An aspartate, flanked by a proline and a glutamate on a loop, marked this site on the pyridoxamine 5'-phosphate oxidase N-terminal domain-containing protein from the Microgenomates group. The binder was a 119-residue nanobody.

Target sequence: MSNKERLFQFFSSHPLMVISTVDANGKPQSAVVGFGQTEKLELFFGTSNTTRKYKNLNANSHVAAVIGWEEATVQYEGEARELVPGEELEQYKEAYYTKSPSSRQFGELPDERFFLITPKWIRYTDVKTHEVFEITL

Starting nanobody: EVQLVESGGGVVQPGGSLRLSCAASGFTFSDRVMYWYRQAAGIERELIASISIDGRTTYVDSVKGRFTISRDNSENTMYLQMNSLRAEDTGLYYCATRGDPDAIIFFVWGQGTLVTVSS

The predicted pose of the binder on its target:
């Protein structure tokens, strides 16, 4: 199994990530979100348009995330773009709802907005074996 | 403790009106999008209306023109004015909000108030 395939399987088994965004002054802010993933290791998530992360990502697309914090952990850096209504968004939503059916209750809310994160750098660390690998994209 | 308490339900004839209230406590009400849901017997809860922090509203088609959602931030209260009620409007009506404005991974629900539309 390639490292890219290993990361996809890791993301598929983790329902939550910690996402970090920056405000207009460059101050970092973090929150827990549910997410979906693609075979290209993109991350998909929704958030209310009333959140700080929504405002932050529309001003600054840089994002960091942590996925997993027990036996292994992933550090993830990428760029977010807001997805507009349309076929692309509906495909990401349906893939995400297959992973996490309970997330449909949020995705139907009128204030929910959606982002796709394209990866730039990922590091995997197994806390027990100390295996480490990186992917630059 | 975050709490939502609905009131104003009752029995009404078709074509009648009811006004529901949702009293909120334990959070900054003015920072939250608020929602009304309803649940008919044997059916999952459905979103019927929302009101955002700036007062913008949305409705599902089945209630547009008959129901009006509003909020009074000074009283920490949301309302649902229901006019031209129909038998299919019978059910439990819940108010809801997201549990935290930034960490929005769960809802807070009220206990519901029963509306019965029957002749």
């Amino acid at each position: 199994m390639s490292n890219k395939e290993r990361l996809f399987q890791f993301f598929s088994s983790h329902p939550l990530m910690v996402i970090s965004t920056v405000d207009a002054n460059g101050k970092p802010q973090s929150a827990v979100v549910g997410f979906g993933q693609t075979e290209k290791l993109e991350l998909f998530f929704g958030t209310s348009n009333t959140t700080r992360k929504y405002k932050n990502l529309n001003a600054n697309s840089h994002v960091a995330a942590v996925i997993g914090w027990e036996e292994a952990t992933v550090q993830y850096e990428g760029e977010a773009r807001e997805l507009v209504p349309g076929e692309e968004l509906e495909q990401y939503k349906e893939a995400y709802y297959t992973k996490s059916p309970s997330s449909r209750q949020f995705g139907e809310l009128p204030d929910e907005r959606f982002f796709l994160i394209t990866p730039k750098w990922i590091r995997y660390t197994d806390v027990k074996t100390h295996e480490v690998f990186e992917i630059t994209l | 403790e975050v709490q939502l308490v609905e009131s104003g339900g009752g029995v009404v004839q078709p074509g009648g009106s009811l006004r529901l209230s949702c009293a909120a406590s334990g959070f900054t009400f003015s920072d939250r999008v608020m929602y009304w849901y309803r649940q008919a017997a044997g059916i999952e809860r459905e979103l019927i209306a929302s009101i955002s922090i700036d007062g913008r509203t949305t409705y599902v088609d089945s209630v547009k023109g008959r129901f009006t959602i509003s909020r009074d931030n000074s009283e920490n209260t949301m309302y649902l004015q229901m006019n031209s009620l129909r038998a299919e409007d019978t059910g439990l009506y819940y108010c809801a909000t997201r549990g935290d404005p930034d960490a929005i991974i769960f809802f807070v629900w009220g206990q519901g108030t029963l509306v019965t539309v029957s002749s």

That aspartate was target D111, with both chains numbered sequentially rather than by an antibody scheme. At the start, binder V33, Y35 and R98 met it, while binder L47, S50 and T58 lay against target P110. CDR3 also reached the target's helical R52, K53, Q105 and F106. Nothing was measured: each structure was predicted, and each effect on binding was computed from the modelled interface. Every swap was made on the best design so far, the incumbent, and judged against it.

The first design carried R98Y, and by the model's reckoning it was a far weaker binder than the incumbent. The CDR3 arginine had rested against target S48 and formed salt bridges with target D111 and E112. Tyrosine offers those carboxylates no positive charge, which may be why the variant could not be placed reliably.

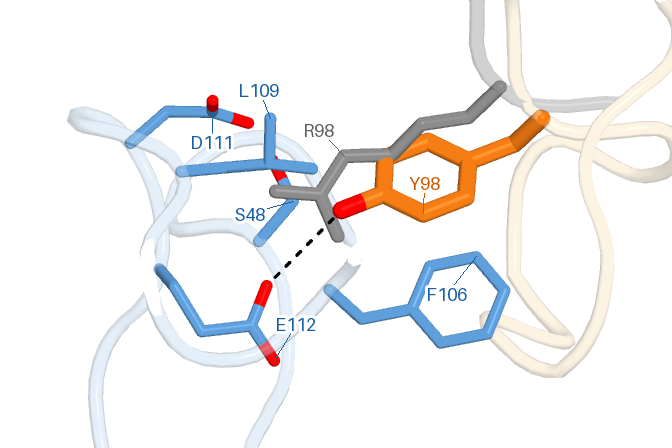
R98Y near target S48, D111 and E112, with the old side chain in gray, the new one in orange and target residues in blue. Throughout, dashed lines are the polar contacts of just the one model drawn; the discussion ignores those that don't recur across predictions.

With R98V, the predicted interaction lost much of its strength. No trustworthy pose emerged, so the explanation is an inference: valine is short and uncharged, and could not have reproduced the arginine's pairing with the target's acidic loop.

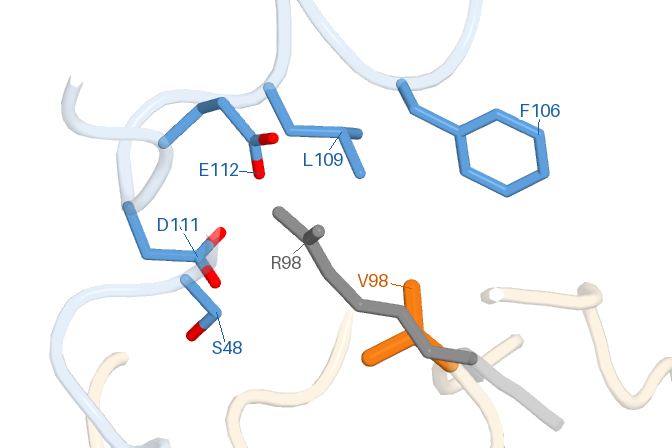
R98V, shown with target S48, D111 and E112.

As for Y35R, in CDR1, it was predicted to bind far worse. The tyrosine had leaned on target L109 and hydrogen-bonded to target D111. Arginine can pair with an aspartate, but it lacks the rigid ring that presumably covered the leucine while positioning the hydroxyl. The variant's placement was uncertain, and Y35 stayed.

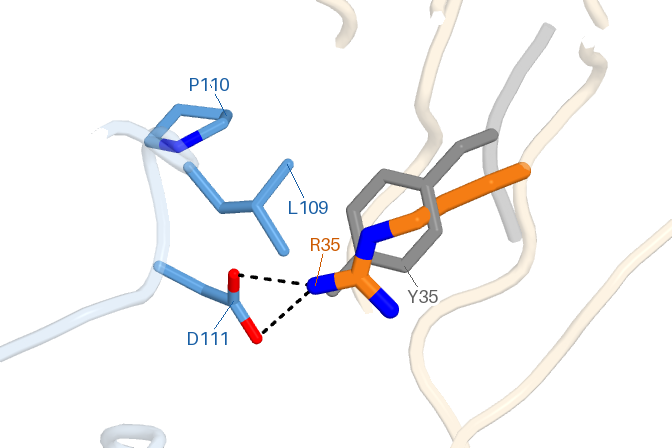
Y35R beside target L109, P110 and D111.

The model rated the R98N design a much weaker binder than the incumbent. Asparagine can donate hydrogen bonds, but it is neutral and much shorter than arginine, and no convincing complex formed. Polarity alone apparently could not replace the salt bridges to target D111 and E112.

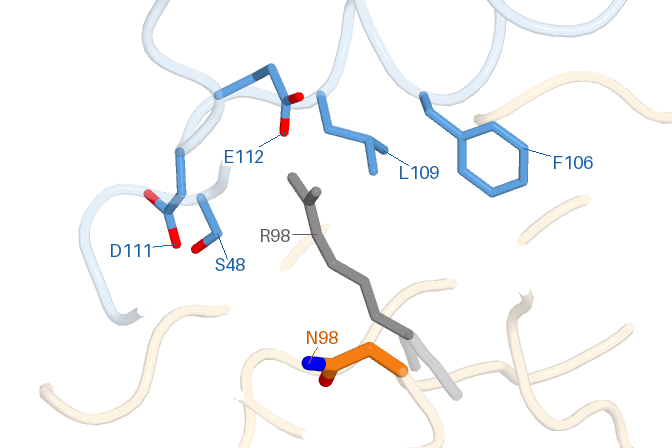
R98N in the neighbourhood of target S48, D111 and E112.

The modelled interaction of the F107N design lost strength against the incumbent. This CDR3 phenylalanine had packed against target Q105, F106 and L109, whereas asparagine only grazed the latter two. Binder D102 also lost its backbone hydrogen bond to target K53. A small amide was probably a poor match for this largely nonpolar patch.

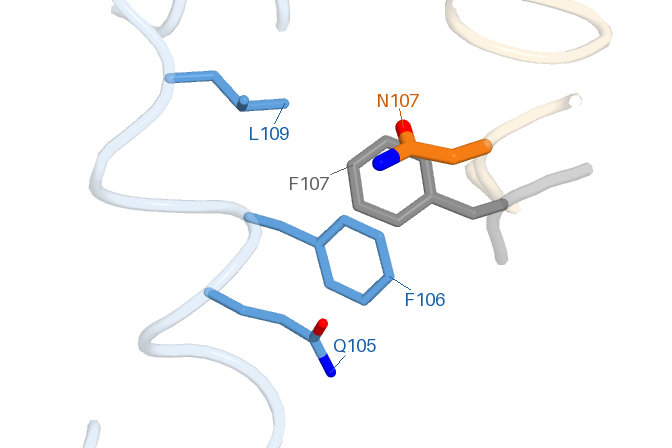
F107N facing target Q105, F106 and L109.

For A103D, also in CDR3, the prediction was that it bound about as well as the incumbent. The alanine had just brushed target V32, and the aspartate found no steady partner, while binder F107 slipped off target Q105. The added charge seemed to buy nothing, and the starting design remained the incumbent.

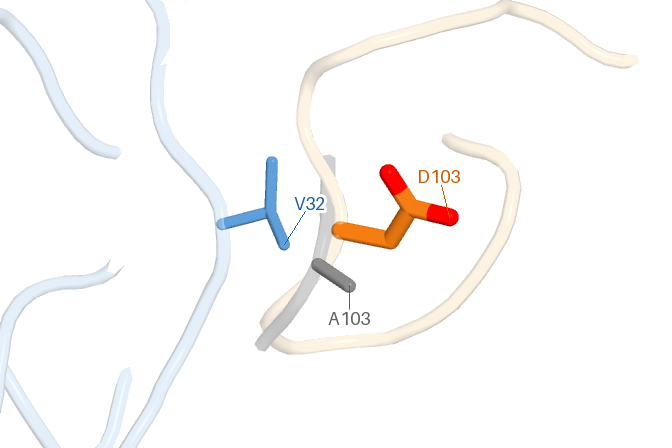
A103D, drawn with target V32.

By the model's reckoning, F107L made a stronger binder than the incumbent. Leucine kept the packing against target Q105 and F106 but gave up target L109. Elsewhere, binder P101 gained a backbone hydrogen bond to target K53, and binder I105 settled against target V33. A smaller side chain that was still hydrophobic may have let CDR3 seat more snugly. The swap was carried forward.

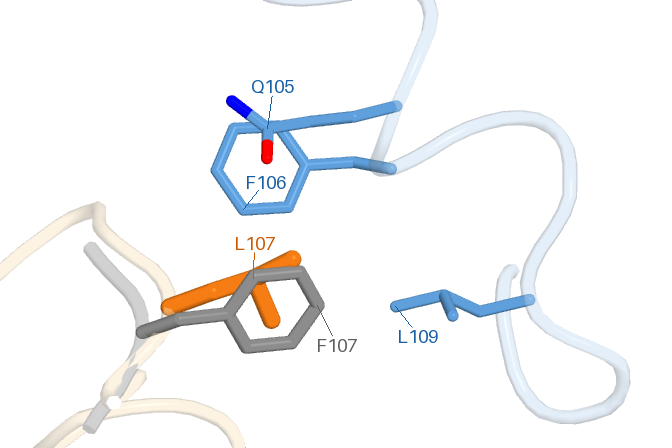
F107L alongside target Q105, F106 and L109.

With S50L, in CDR2, the computed interaction weakened sharply. The serine had sat against target P110, as had the binder's framework residues L47 and T58. There may be no room for a leucine in that cluster, although without a dependable pose a clash remains a guess.

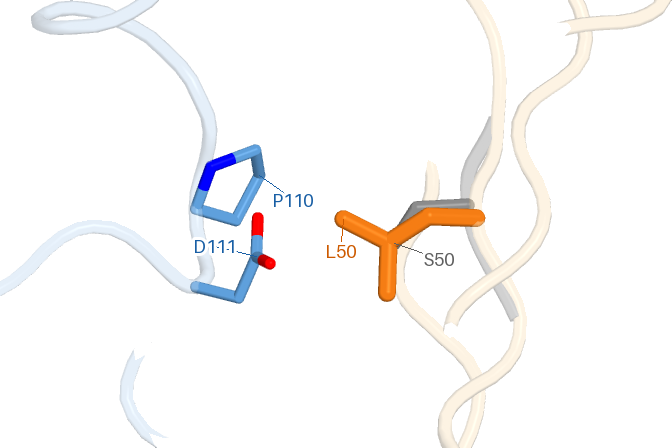
S50L next to target P110 and D111.

The I105W design, for its part, was predicted to bind about the same as the incumbent. The CDR3 isoleucine had pressed against target V33 and F106, and tryptophan only skimmed them. The contacts do not explain why the looser packing cost so little. The swap was not kept.

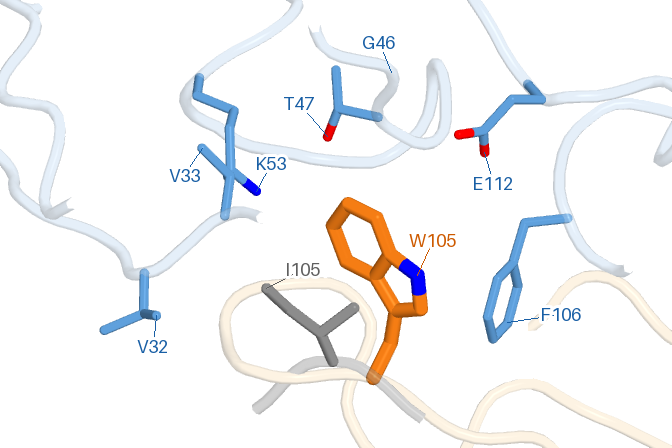
I105W among target residues including V32, V33 and F106.

The model judged L107V a weaker binder than the incumbent. Valine held on to target F106 but no longer packed against target Q105. Binder I53 also came off target T50, and binder I105 off target V33. Hydrophobicity alone seemed insufficient here, with valine probably too short to span the patch as leucine had.

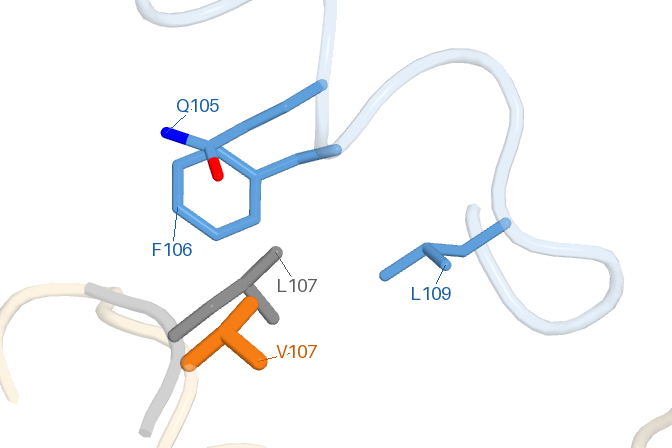
L107V, shown with target Q105, F106 and L109.

The predicted interaction of the R98M design fell far below the incumbent's in strength. Methionine has much of arginine's length and flexibility, yet it too left the model without a reliable complex. Taken with tyrosine, valine and asparagine, this pointed to the charged guanidinium, paired with target D111 and E112, as the feature that mattered.

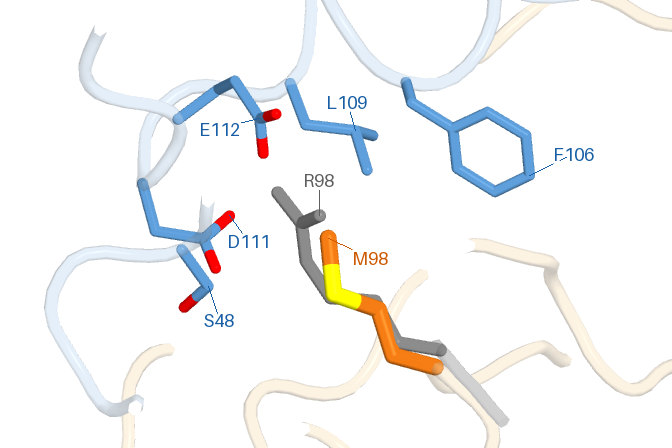
R98M near target S48, D111 and E112.

When it came to F106T, in the binder's CDR3, the prediction was better binding. Phenylalanine and threonine alike made only glancing contact with the target's own F106, so the local contacts do not account for the gain. Binder D102 came to rest against target T51, while binder I53 left target T50, suggesting an indirect effect on how the loop sat. This design became the incumbent.

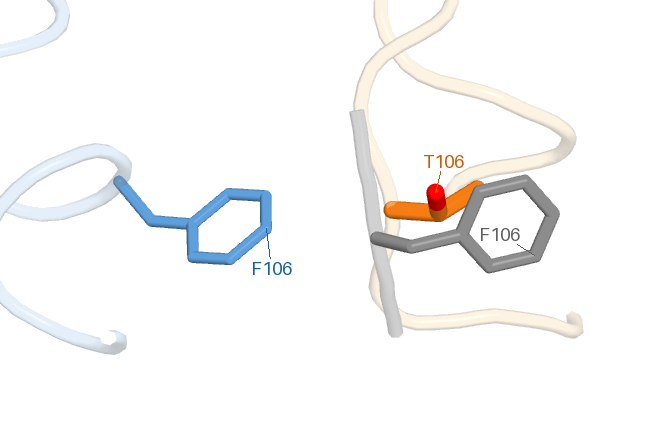
The binder's F106T swap, drawn with the target's F106.

In the model's estimate, D102T gave a weaker binder than the incumbent. The CDR3 aspartate had nestled against target T51 and R52 and hydrogen-bonded to the R52 backbone, whereas threonine made no lasting contact. Binder P101 lost its hold on target T51 and K53, and binder I105 left target V33, although binder I53 regained target T50. A carboxylate probably suited this basic stretch and steadied the neighbouring loop, and D102 stayed.

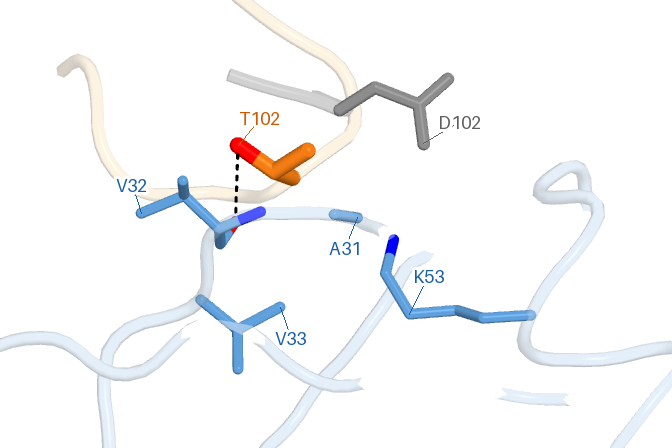
D102T with target A31, V32, V33 and K53, the old binder laid onto the new pose.

With I105P, the modelled interaction gained strength over the incumbent. By this stage the isoleucine lay against target V32, V33 and F106. Proline kept only the F106 contact, but binder I104 took over the packing on target V32. Proline restricts the backbone and may have favored a loop shape that fitted the site, something tryptophan's bulk would not supply. The swap was carried forward.

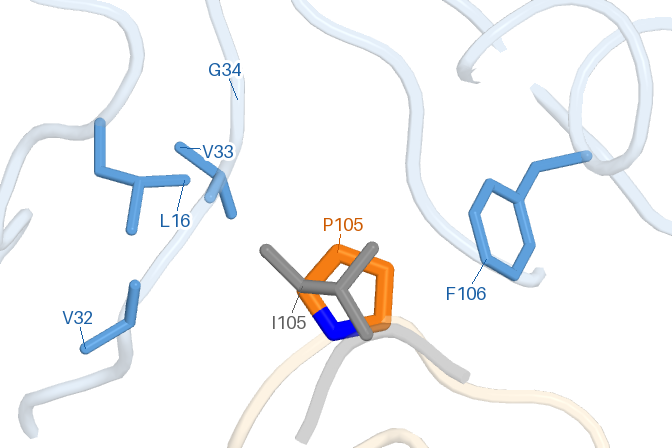
I105P amid target residues including V32, V33 and F106.

Y35R, made this time on the new incumbent, was predicted to bind far worse. The tyrosine had still been lying against target L109 and hydrogen-bonding to target D111, and arginine again yielded no credible pose. The changes in CDR3 evidently could not compensate for losing it.

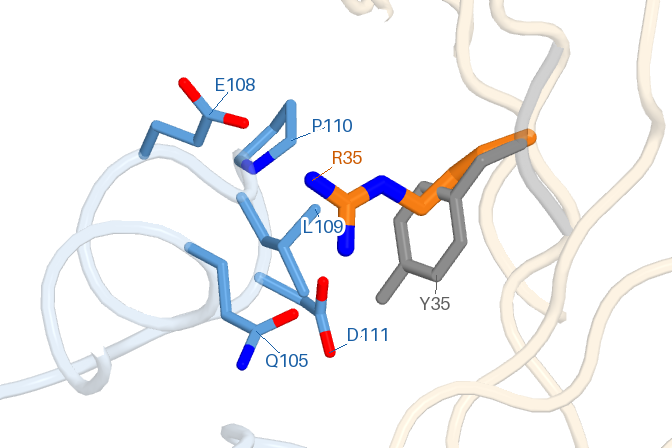
Y35R laid onto the earlier design's pose, with target Q105, E108, L109, P110 and D111.

By the model's reckoning, the I104L design was about as good a binder as the incumbent. Either side chain packed against target V32, so this CDR3 position seemed indifferent to where the branch fell. The incumbent kept its isoleucine.

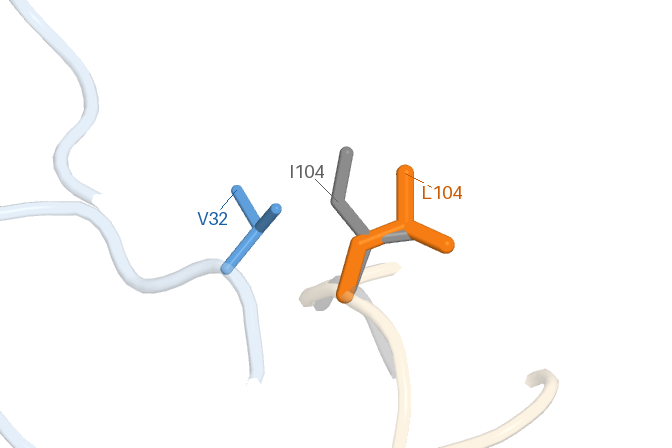
I104L beside target V32.

The best design overall was F107L+F106T+I105P, predicted to bind far better than the start and with a confidently modelled interface.

Final nanobody: EVQLVESGGGVVQPGGSLRLSCAASGFTFSDRVMYWYRQAAGIERELIASISIDGRTTYVDSVKGRFTISRDNSENTMYLQMNSLRAEDTGLYYCATRGDPDAIPTLVWGQGTLVTVSS

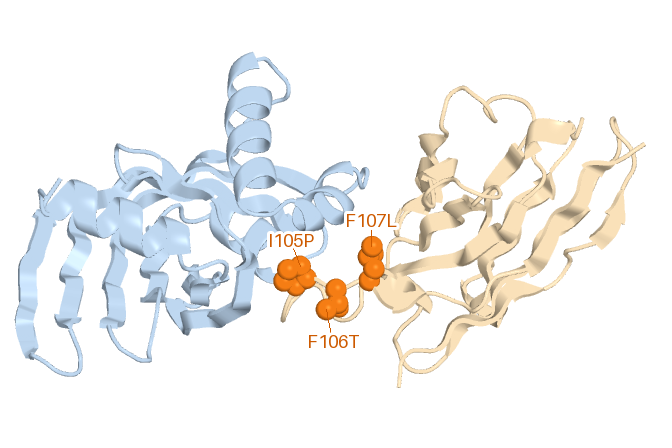
The whole final complex, with the target in pale blue, the binder in pale orange and the side chains changed by I105P, F106T and F107L as orange spheres.

The predictions favor a binder anchored on the target loop from L109 to E112. That means arginine at binder position 98 for target D111 and E112, tyrosine at 35 for target L109 and D111, and a small residue such as serine at 50 against target P110. The largest predicted losses came from neutral residues at 98, arginine at 35 and leucine at 50, so those are the swaps to avoid above all.

Along the rest of CDR3, the predictions favor aspartate at 102 against target T51 and R52, supported by backbone hydrogen bonds from binder P101 to target K53 and from binder A103 to target V32. Binder position 104 can take isoleucine or leucine against target V32. Near the helix bearing target Q105 and F106, fit appears to matter more than bulk: the binder is expected to do best with proline at 105, threonine at 106 and, at 107, a mid-sized hydrophobic leucine rather than an aromatic ring, a short valine or a polar amide.